Substitutions in a minibinder against bacterial ATPase P

The target was ATPase P from bacteria, possibly a single domain of it, with this sequence: MIRIDIPGYRTLNLQHLVLDYNGTLACDGQLISELIPPLRQLADNLTLHVITADTHGSAAQQLAAVSARLEVLEPNNQDVGKQRFIHQLGHDNCAAIGNGYNDHLMLRDAALGLAVIGPEAAATIALNAADTVCLSCYEALELLLRPTRLIATLRR

The starting design was a 94-residue minibinder: GDDDDDDDDDEELDEFARLLRRVYRKARRRYERILEENPTEESREWYERKMKKAKRKLEKHANAYARKKGKGGWIPVFYFDEDDNLMYRYVRVN

Co-folded model of the target and the binder:
Amino acid sequence: MIRIDIPGYRTLNLQHLVLDYNGTLACDGQLISELIPPLRQLADNLTLHVITADTHGSAAQQLAAVSARLEVLEPNNQDVGKQRFIHQLGHDNCAAIGNGYNDHLMLRDAALGLAVIGPEAAATIALNAADTVCLSCYEALELLLRPTRLIATLRR
Amino acid sequence: GDDDDDDDDDEELDEFARLLRRVYRKARRRYERILEENPTEESREWYERKMKKAKRKLEKHANAYARKKGKGGWIPVFYFDEDDNLMYRYVRVN
Repeated sequence: MIRIDIPGYRTLNLQHLVLDYNGTLACDGQLISELIPPLRQLADNLTLHVITADTHGSAAQQLAAVSARLEVLEPNNQDVGKQRFIHQLGHDNCAAIGNGYNDHLMLRDAALGLAVIGPEAAATIALNAADTVCLSCYEALELLLRPTRLIATLRR
Repeated sequence: GDDDDDDDDDEELDEFARLLRRVYRKARRRYERILEENPTEESREWYERKMKKAKRKLEKHANAYARKKGKGGWIPVFYFDEDDNLMYRYVRVN
């Protein structure tokens, strides 16, 4: 668990980190390898959940070095499916990272929603739904590892 | 309104620009914090590169959005001015 006190904003008690795979952890279906070390560090204190459409195991192979749970969602109504998933985990204890249209409900409802403008761009609805926006997924993960940077972004 | 405010595209572009200006300012604040944690010449050079990259990335993102908002042979083009403000202007496409 990671506890973060953000003056004037809220106290975060994070137990789960929920990450979309395509467009967030991956570019063109390939895991961004620089993310592996920060993901491994975060897995020491958070349960990592990676949402993927990959039923053939490519995401699992690429994430073999990271202790993460893979969640395969139905292709229909993915925005509602992601939202339901974080509510089942206890959304008040979740951080979520995403970039696409189907992430906006998850980002809005998580205790901490981080949108990423990465190499595959981002949907405006996701940028508006998130608590803050990062210019790479690496930067988003570093905010959780270095909470003073997150506090500097969100404090009142 | 259809009178002085009949171009709702400008209001939409202004809102989008404000969103990205906020993204820029929050990113700058984060990079400044990183520099403060280890204020060396190498960190200052890193900061300058990050700020330049942030502006380029935000311009690219903004202009991808803006291409969908063109009308009448004019498209909006986003850019950062000399004071690091994200601006846009209409450019004729001939």

All structures and binding outcomes described here were computed, and none was measured in an experiment.

Trial 1 changed binder leucine 19 to alanine and tyrosine 65 to phenylalanine. Leu19, in the first helix, had rested against target Leu127, while Tyr65, in the second helix, had only grazed target Thr124. The variant was predicted to bind much more weakly than the starting design, which remained the running best. It could not be placed reliably on the target, so its contacts were unknown. Shortening leucine probably removed a useful hydrophobic contact, although the loss of the tyrosine hydroxyl could also have mattered.

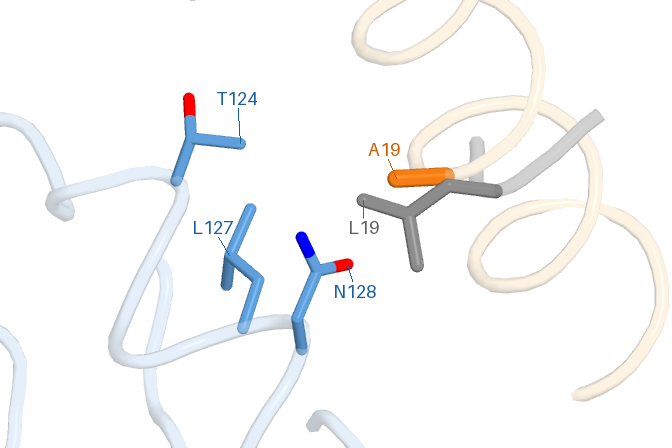
Leucine 19 to alanine, with the old side chain in gray, the new one in orange, and target Thr124, Leu127 and Asn128 in blue. In every panel, a dashed line is a polar contact in that particular model; some don't hold up in repeat predictions, and the text doesn't count them.

Trial 2 made three substitutions in the binder's first helix: lysine 26 to glutamine, alanine 27 to arginine and tyrosine 31 to arginine. Lys26 had lain against target Thr153, Ala27 had brushed target Leu135, and Tyr31 had both leaned on and hydrogen-bonded to target Glu139. The predicted effect was strongly negative, and the starting design was kept. No dependable complex emerged. A long, charged arginine may have been a poor neighbour for target Leu135, but its effect could not be separated from the others.

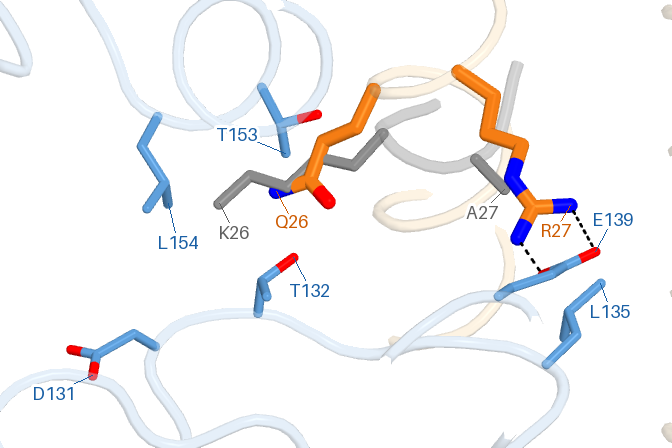
Lysine 26 to glutamine and alanine 27 to arginine, with target Asp131, Thr132, Leu135, Glu139, Thr153 and Leu154.

Trial 3 changed leucine 20 to histidine, arginine 30 to lysine and arginine 33 to tyrosine, all in the binder's first helix. Arg30 had touched target Leu143 and formed hydrogen bonds to target Thr153 and the Val133 backbone. Binder Arg33 had skimmed target Thr148 and Arg149, and binder Leu20 had no lasting contact. This set was far inferior to the running best by the score and was dropped. Its binding geometry was uncertain. Lysine keeps arginine's charge but lacks its broad hydrogen-bonding head, which was one possible cause.

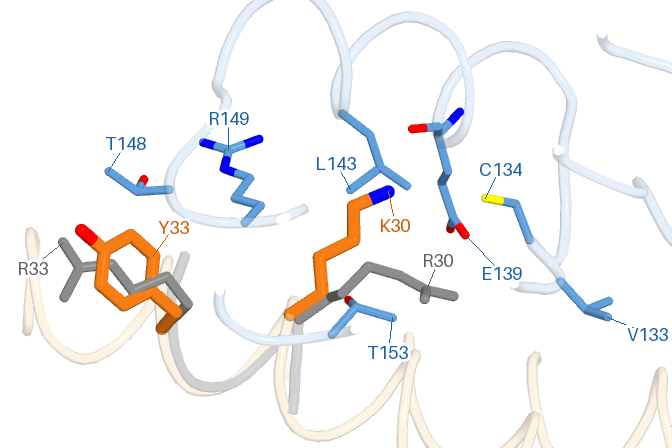
Arginine 30 to lysine and arginine 33 to tyrosine, overlaid on the earlier design's pose, with target residues including Val133, Leu143, Arg149 and Thr153.

In trial 4, the binder's first helix was altered from arginine 29 to alanine and from glutamate 37 to glutamine. Arg29 had hydrogen-bonded to the backbone of target Ala152, and Glu37 had formed a salt bridge with target Arg149. The pair was expected to reduce affinity and was not carried forward. Neither new residue held a contact. In addition, binder Lys26 lost target Thr153, and binder Arg30 lost target Leu143 and Thr153. Removing both polar links seemed to loosen this stretch of helix from the target.

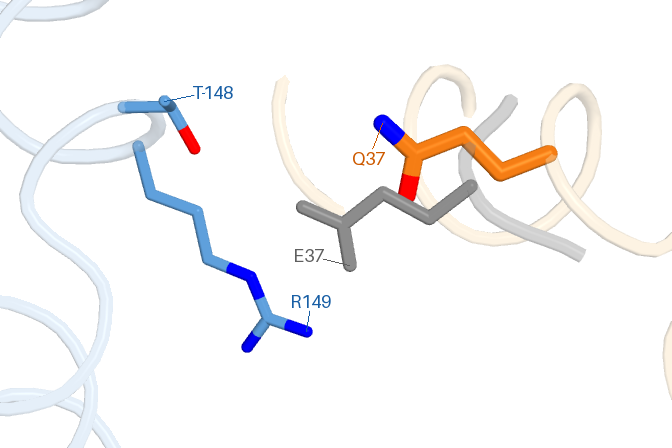
Glutamate 37 to glutamine, with target Thr148 and Arg149.

Trial 5 changed binder alanine 27 to isoleucine, lysine 57 to alanine and leucine 86 to phenylalanine. Ala27 had just reached target Leu135. Lys57, in the binder's second helix, had stretched across target Ile117 and Leu135 and hydrogen-bonded to the latter's backbone. Leu86, in the binder's second strand, had no regular partner on the target. The variant was predicted to bind more weakly, so the running best stood. Ile27 made fuller contact with target Leu135, but Ala57 scarcely reached it, Phe86 stayed uninvolved, and binder Glu37 lost its bridge to target Arg149. These losses probably outweighed the added packing.

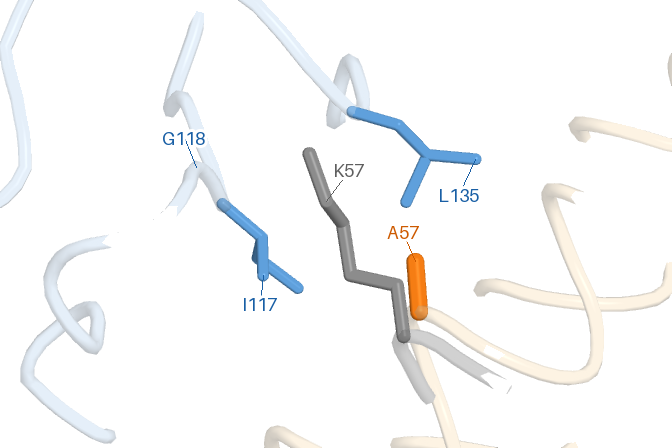
Lysine 57 to alanine, with target Ile117, Gly118 and Leu135.

Trial 6 changed binder arginine 33 to methionine and lysine 53 to arginine. Arg33 had lightly touched target Thr148 and Arg149, whereas Lys53, in the second helix, had no persistent contact. The pair was predicted to be advantageous, and both substitutions entered the new running best. Met33 settled against target Ala152, binder Ala27 now sat against target Leu135, and Arg53 remained unengaged. Nonpolar packing at position 33 was a plausible source of the gain, though neither substitution was tested alone.

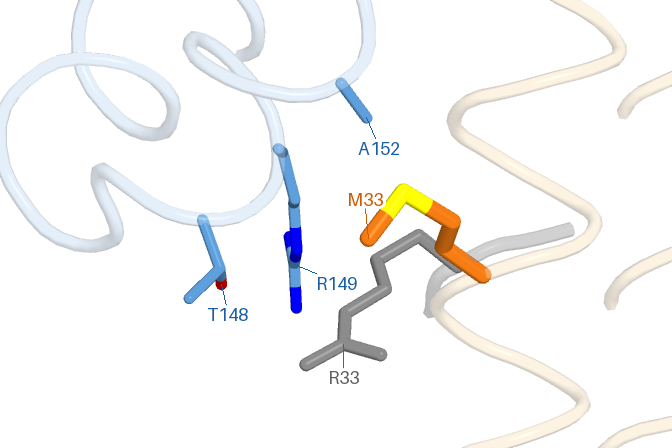
Arginine 33 to methionine, with target Thr148, Arg149 and Ala152.

Trial 7 changed valine 23 to alanine, alanine 27 to tryptophan and arginine 30 to glutamate along the binder's first helix. Val23 had rested on target Val133 and Ala27 on target Leu135, while Arg30 had hydrogen-bonded to target Thr153 and the Val133 backbone. The combination was predicted to be severely damaging relative to the running best and was discarded. No bound arrangement could be trusted. Lost packing at position 23, crowding at 27 and an acid unable to donate arginine's hydrogen bonds at 30 were all possible explanations.

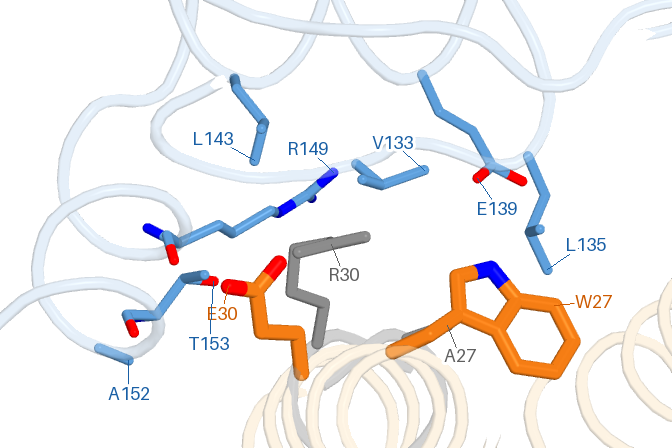
Arginine 30 to glutamate and alanine 27 to tryptophan, overlaid on the earlier design's pose, with target residues including Val133, Leu135, Glu139 and Thr153.

Trial 8 changed binder arginine 30 to glutamine, methionine 33 to lysine and lysine 60 to arginine. Arg30 had made its hydrogen bonds to target Val133 and Thr153, Met33 had lain on target Ala152, and Lys60, in the second helix, had no stable contact. The set was expected to enhance affinity and became the running best, retaining Arg53. Gln30 gave up the hydrogen bonds and nestled against target Leu143. Lys33 ran along target Thr148, Arg149 and Ala152, and Arg60 found no partner. Broader packing may have explained the gain. Since lysine was accepted beside target Arg149, simple relief of charge repulsion looked an unlikely account of trial 6.

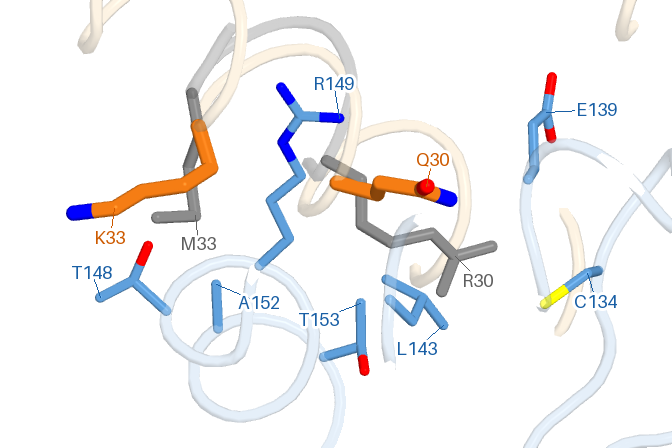
Arginine 30 to glutamine and methionine 33 to lysine, with target residues including Leu143, Thr148, Arg149 and Ala152.

In trial 9, the binder substitutions were glutamate 37 to aspartate and tyrosine 65 to glutamate. Glu37 had paired with target Arg149, and Tyr65 had grazed target Thr124. By the score, the variant was far inferior to the running best, and it was rejected. Its position on the target was unresolved. Aspartate is one methylene shorter than glutamate and may have fallen short of the arginine, although the new charge at position 65 could have contributed.

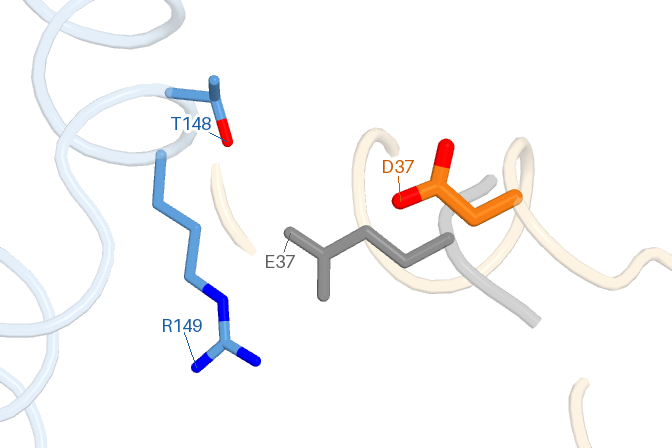
Glutamate 37 to aspartate, overlaid on the earlier design's pose, with target Thr148 and Arg149.

Trial 10 changed binder tyrosine 31 to phenylalanine, glutamate 37 to aspartate and tyrosine 90 to phenylalanine. Tyr31 had engaged target Glu139 through packing and a hydrogen bond, Glu37 had bridged to target Arg149, and Tyr90, in the second strand, had no sustained contact. Much weaker binding was predicted, leaving the running best unchanged. Phe31 still lay against target Glu139 but made no hydrogen bond, and neither Asp37 nor Phe90 held the target. This suggested that the tyrosine hydroxyl at position 31, the reach of glutamate at 37, or both were important.

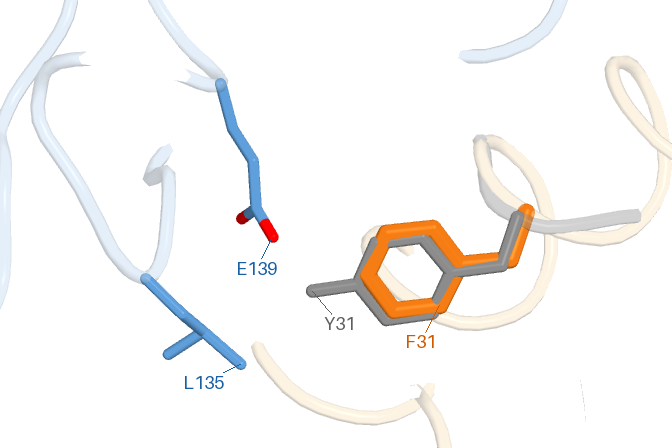
Tyrosine 31 to phenylalanine, with target Leu135 and Glu139.

Trial 11 changed binder leucine 19 to glutamine, tyrosine 65 to glutamate and arginine 67 to alanine. Leu19 had leaned on target Leu127, Tyr65 had brushed target Thr124, and Arg67, in the second helix, had no consistent contact. The predicted effect was negative and large, and none of these was kept. The complex was too uncertain to read. Polar glutamine probably suited the target leucine poorly, but as in trial 1, position 65 had changed too.

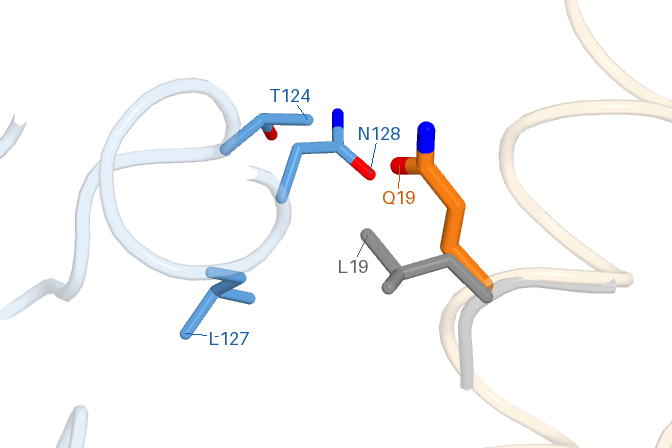
Leucine 19 to glutamine, overlaid on the earlier design's pose, with target Thr124, Leu127 and Asn128.

Trial 12 changed binder alanine 27 to phenylalanine and lysine 33 to isoleucine. Ala27 had sat against target Leu135, and Lys33 against target Thr148, Arg149 and Ala152. The pair was expected to reduce affinity greatly, so the running best was retained. No credible placement was found. Arginine, tryptophan and phenylalanine at position 27 had now each accompanied such a result, which pointed to limited room there without clearing isoleucine at 33.

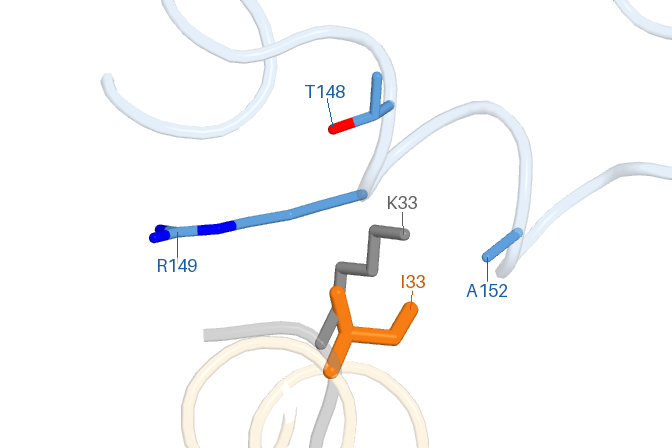
Lysine 33 to isoleucine, with target Thr148, Arg149 and Ala152.

Trial 13 changed binder glutamate 37 to aspartate, lysine 50 to glutamine and lysine 57 to alanine. Glu37 had formed a salt bridge with target Arg149, and Lys50, in the second helix, another with target Glu139. Lys57 had lain across target Ile117 and Leu135, hydrogen-bonding to the backbone of each. These substitutions were predicted to be highly damaging and were set aside. The new contacts could not be determined, but the variant had probably lost anchors on both helices at once.

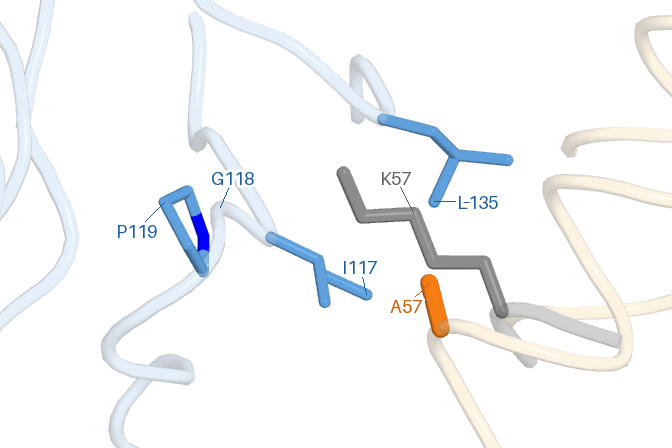
Lysine 57 to alanine, with target Ile117, Gly118, Pro119 and Leu135.

Trial 14 changed binder tyrosine 31 to lysine, lysine 33 to tyrosine and histidine 61 to leucine. Tyr31 had held target Glu139, Lys33 had covered target Thr148, Arg149 and Ala152, and His61, in the second helix, had rested on target Ile117 and Ala122. The variant was predicted to bind far more weakly than the running best and was not adopted. Lys31 formed a salt bridge with target Glu139, Tyr33 hydrogen-bonded to target Arg149 while lying against it and Ala152, and Leu61 met target Ile117 and Ala121. Binder Leu19 also reached target Asn128. However, the salt bridges made by binder Glu37 and Lys50 disappeared, so the new residues may merely have displaced better partners.

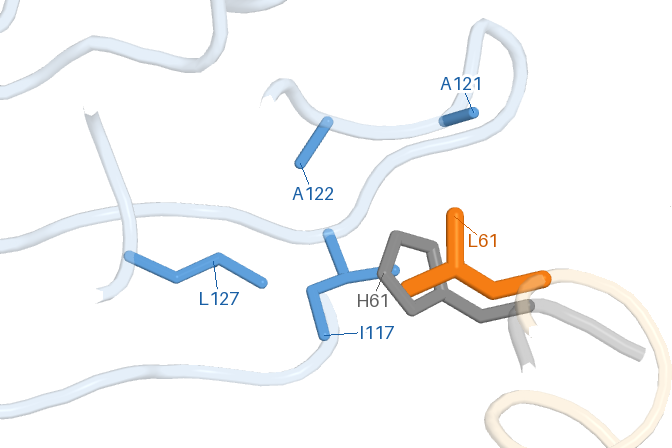
Histidine 61 to leucine, with target Ile117, Ala121, Ala122 and Leu127.

Trial 15 changed binder lysine 26 to leucine, lysine 33 to asparagine and tyrosine 65 to histidine. In the running best, Lys26 had only skimmed target Asp131, Thr132, Thr153 and Leu154. Lys33 had lain along target Thr148, Arg149 and Ala152, and Tyr65 had grazed target Thr124. The set was predicted to be tolerated, with essentially no change, and the running best stayed. Leu26 brushed target Thr132, Val133 and Thr153, Asn33 kept only target Ala152, and His65 just reached target Thr124. Binder Leu19 gained target Asn128, and binder Arg29 met target Thr153 and hydrogen-bonded to its backbone, perhaps offsetting the smaller footprint at position 33.

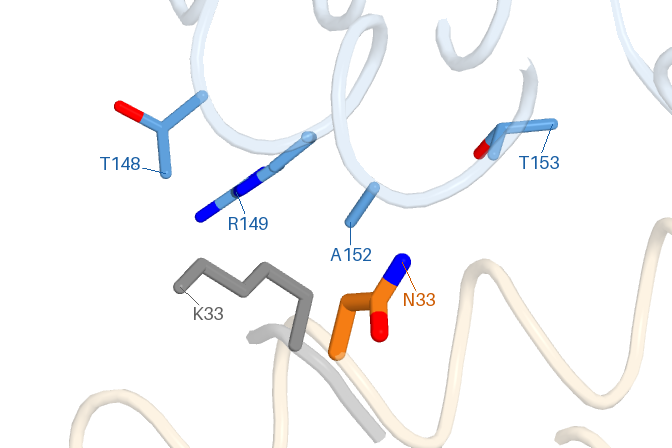
Lysine 33 to asparagine, with target Thr148, Arg149, Ala152 and Thr153.

The overall best was the design from trial 8, which was predicted to bind more tightly than the start. Its net substitutions were arginine 30 to glutamine, arginine 33 to lysine, lysine 53 to arginine and lysine 60 to arginine.

Its sequence was: GDDDDDDDDDEELDEFARLLRRVYRKARRQYEKILEENPTEESREWYERKMKRAKRKLERHANAYARKKGKGGWIPVFYFDEDDNLMYRYVRVN

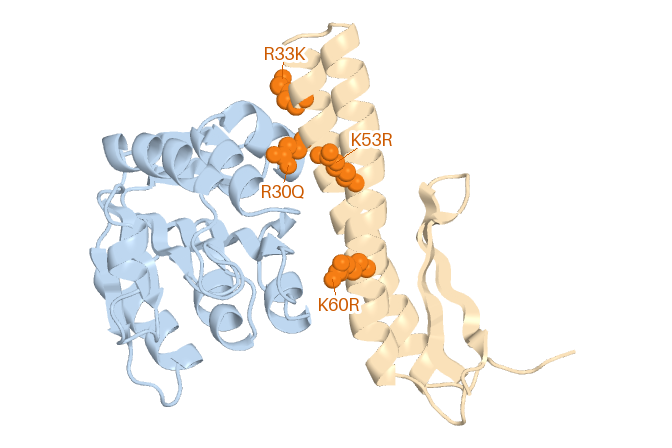
The whole final complex, with the target in pale blue, the binder in pale orange and the side chains that differ from the start as orange spheres.

For this target, the predictions favored two helices combining hydrophobic packing with well-placed polar groups. On the first helix, binder Leu19, Val23 and a small Ala27 met target Leu127, Val133 and Leu135, respectively. On the second, binder Lys57, Leu58 and His61 together covered target Ile117, Ala122 and Leu135, with the long lysine also hydrogen-bonding to the backbone. Target Glu139 was best served by binder Tyr31 and Lys50, and target Arg149 by a full-length glutamate at binder position 37, with Ile34 alongside. Glutamine at binder position 30 and lysine at 33 were favored in combination, while positions 26, 33 and 65 accepted some variation. The predictions disfavored designs with very bulky residues at 27, small or polar ones at 19, alanine at 57, or a replacement for Tyr31 or Glu37, even when new contacts appeared. Because every trial combined substitutions, each of these preferences remained an inference.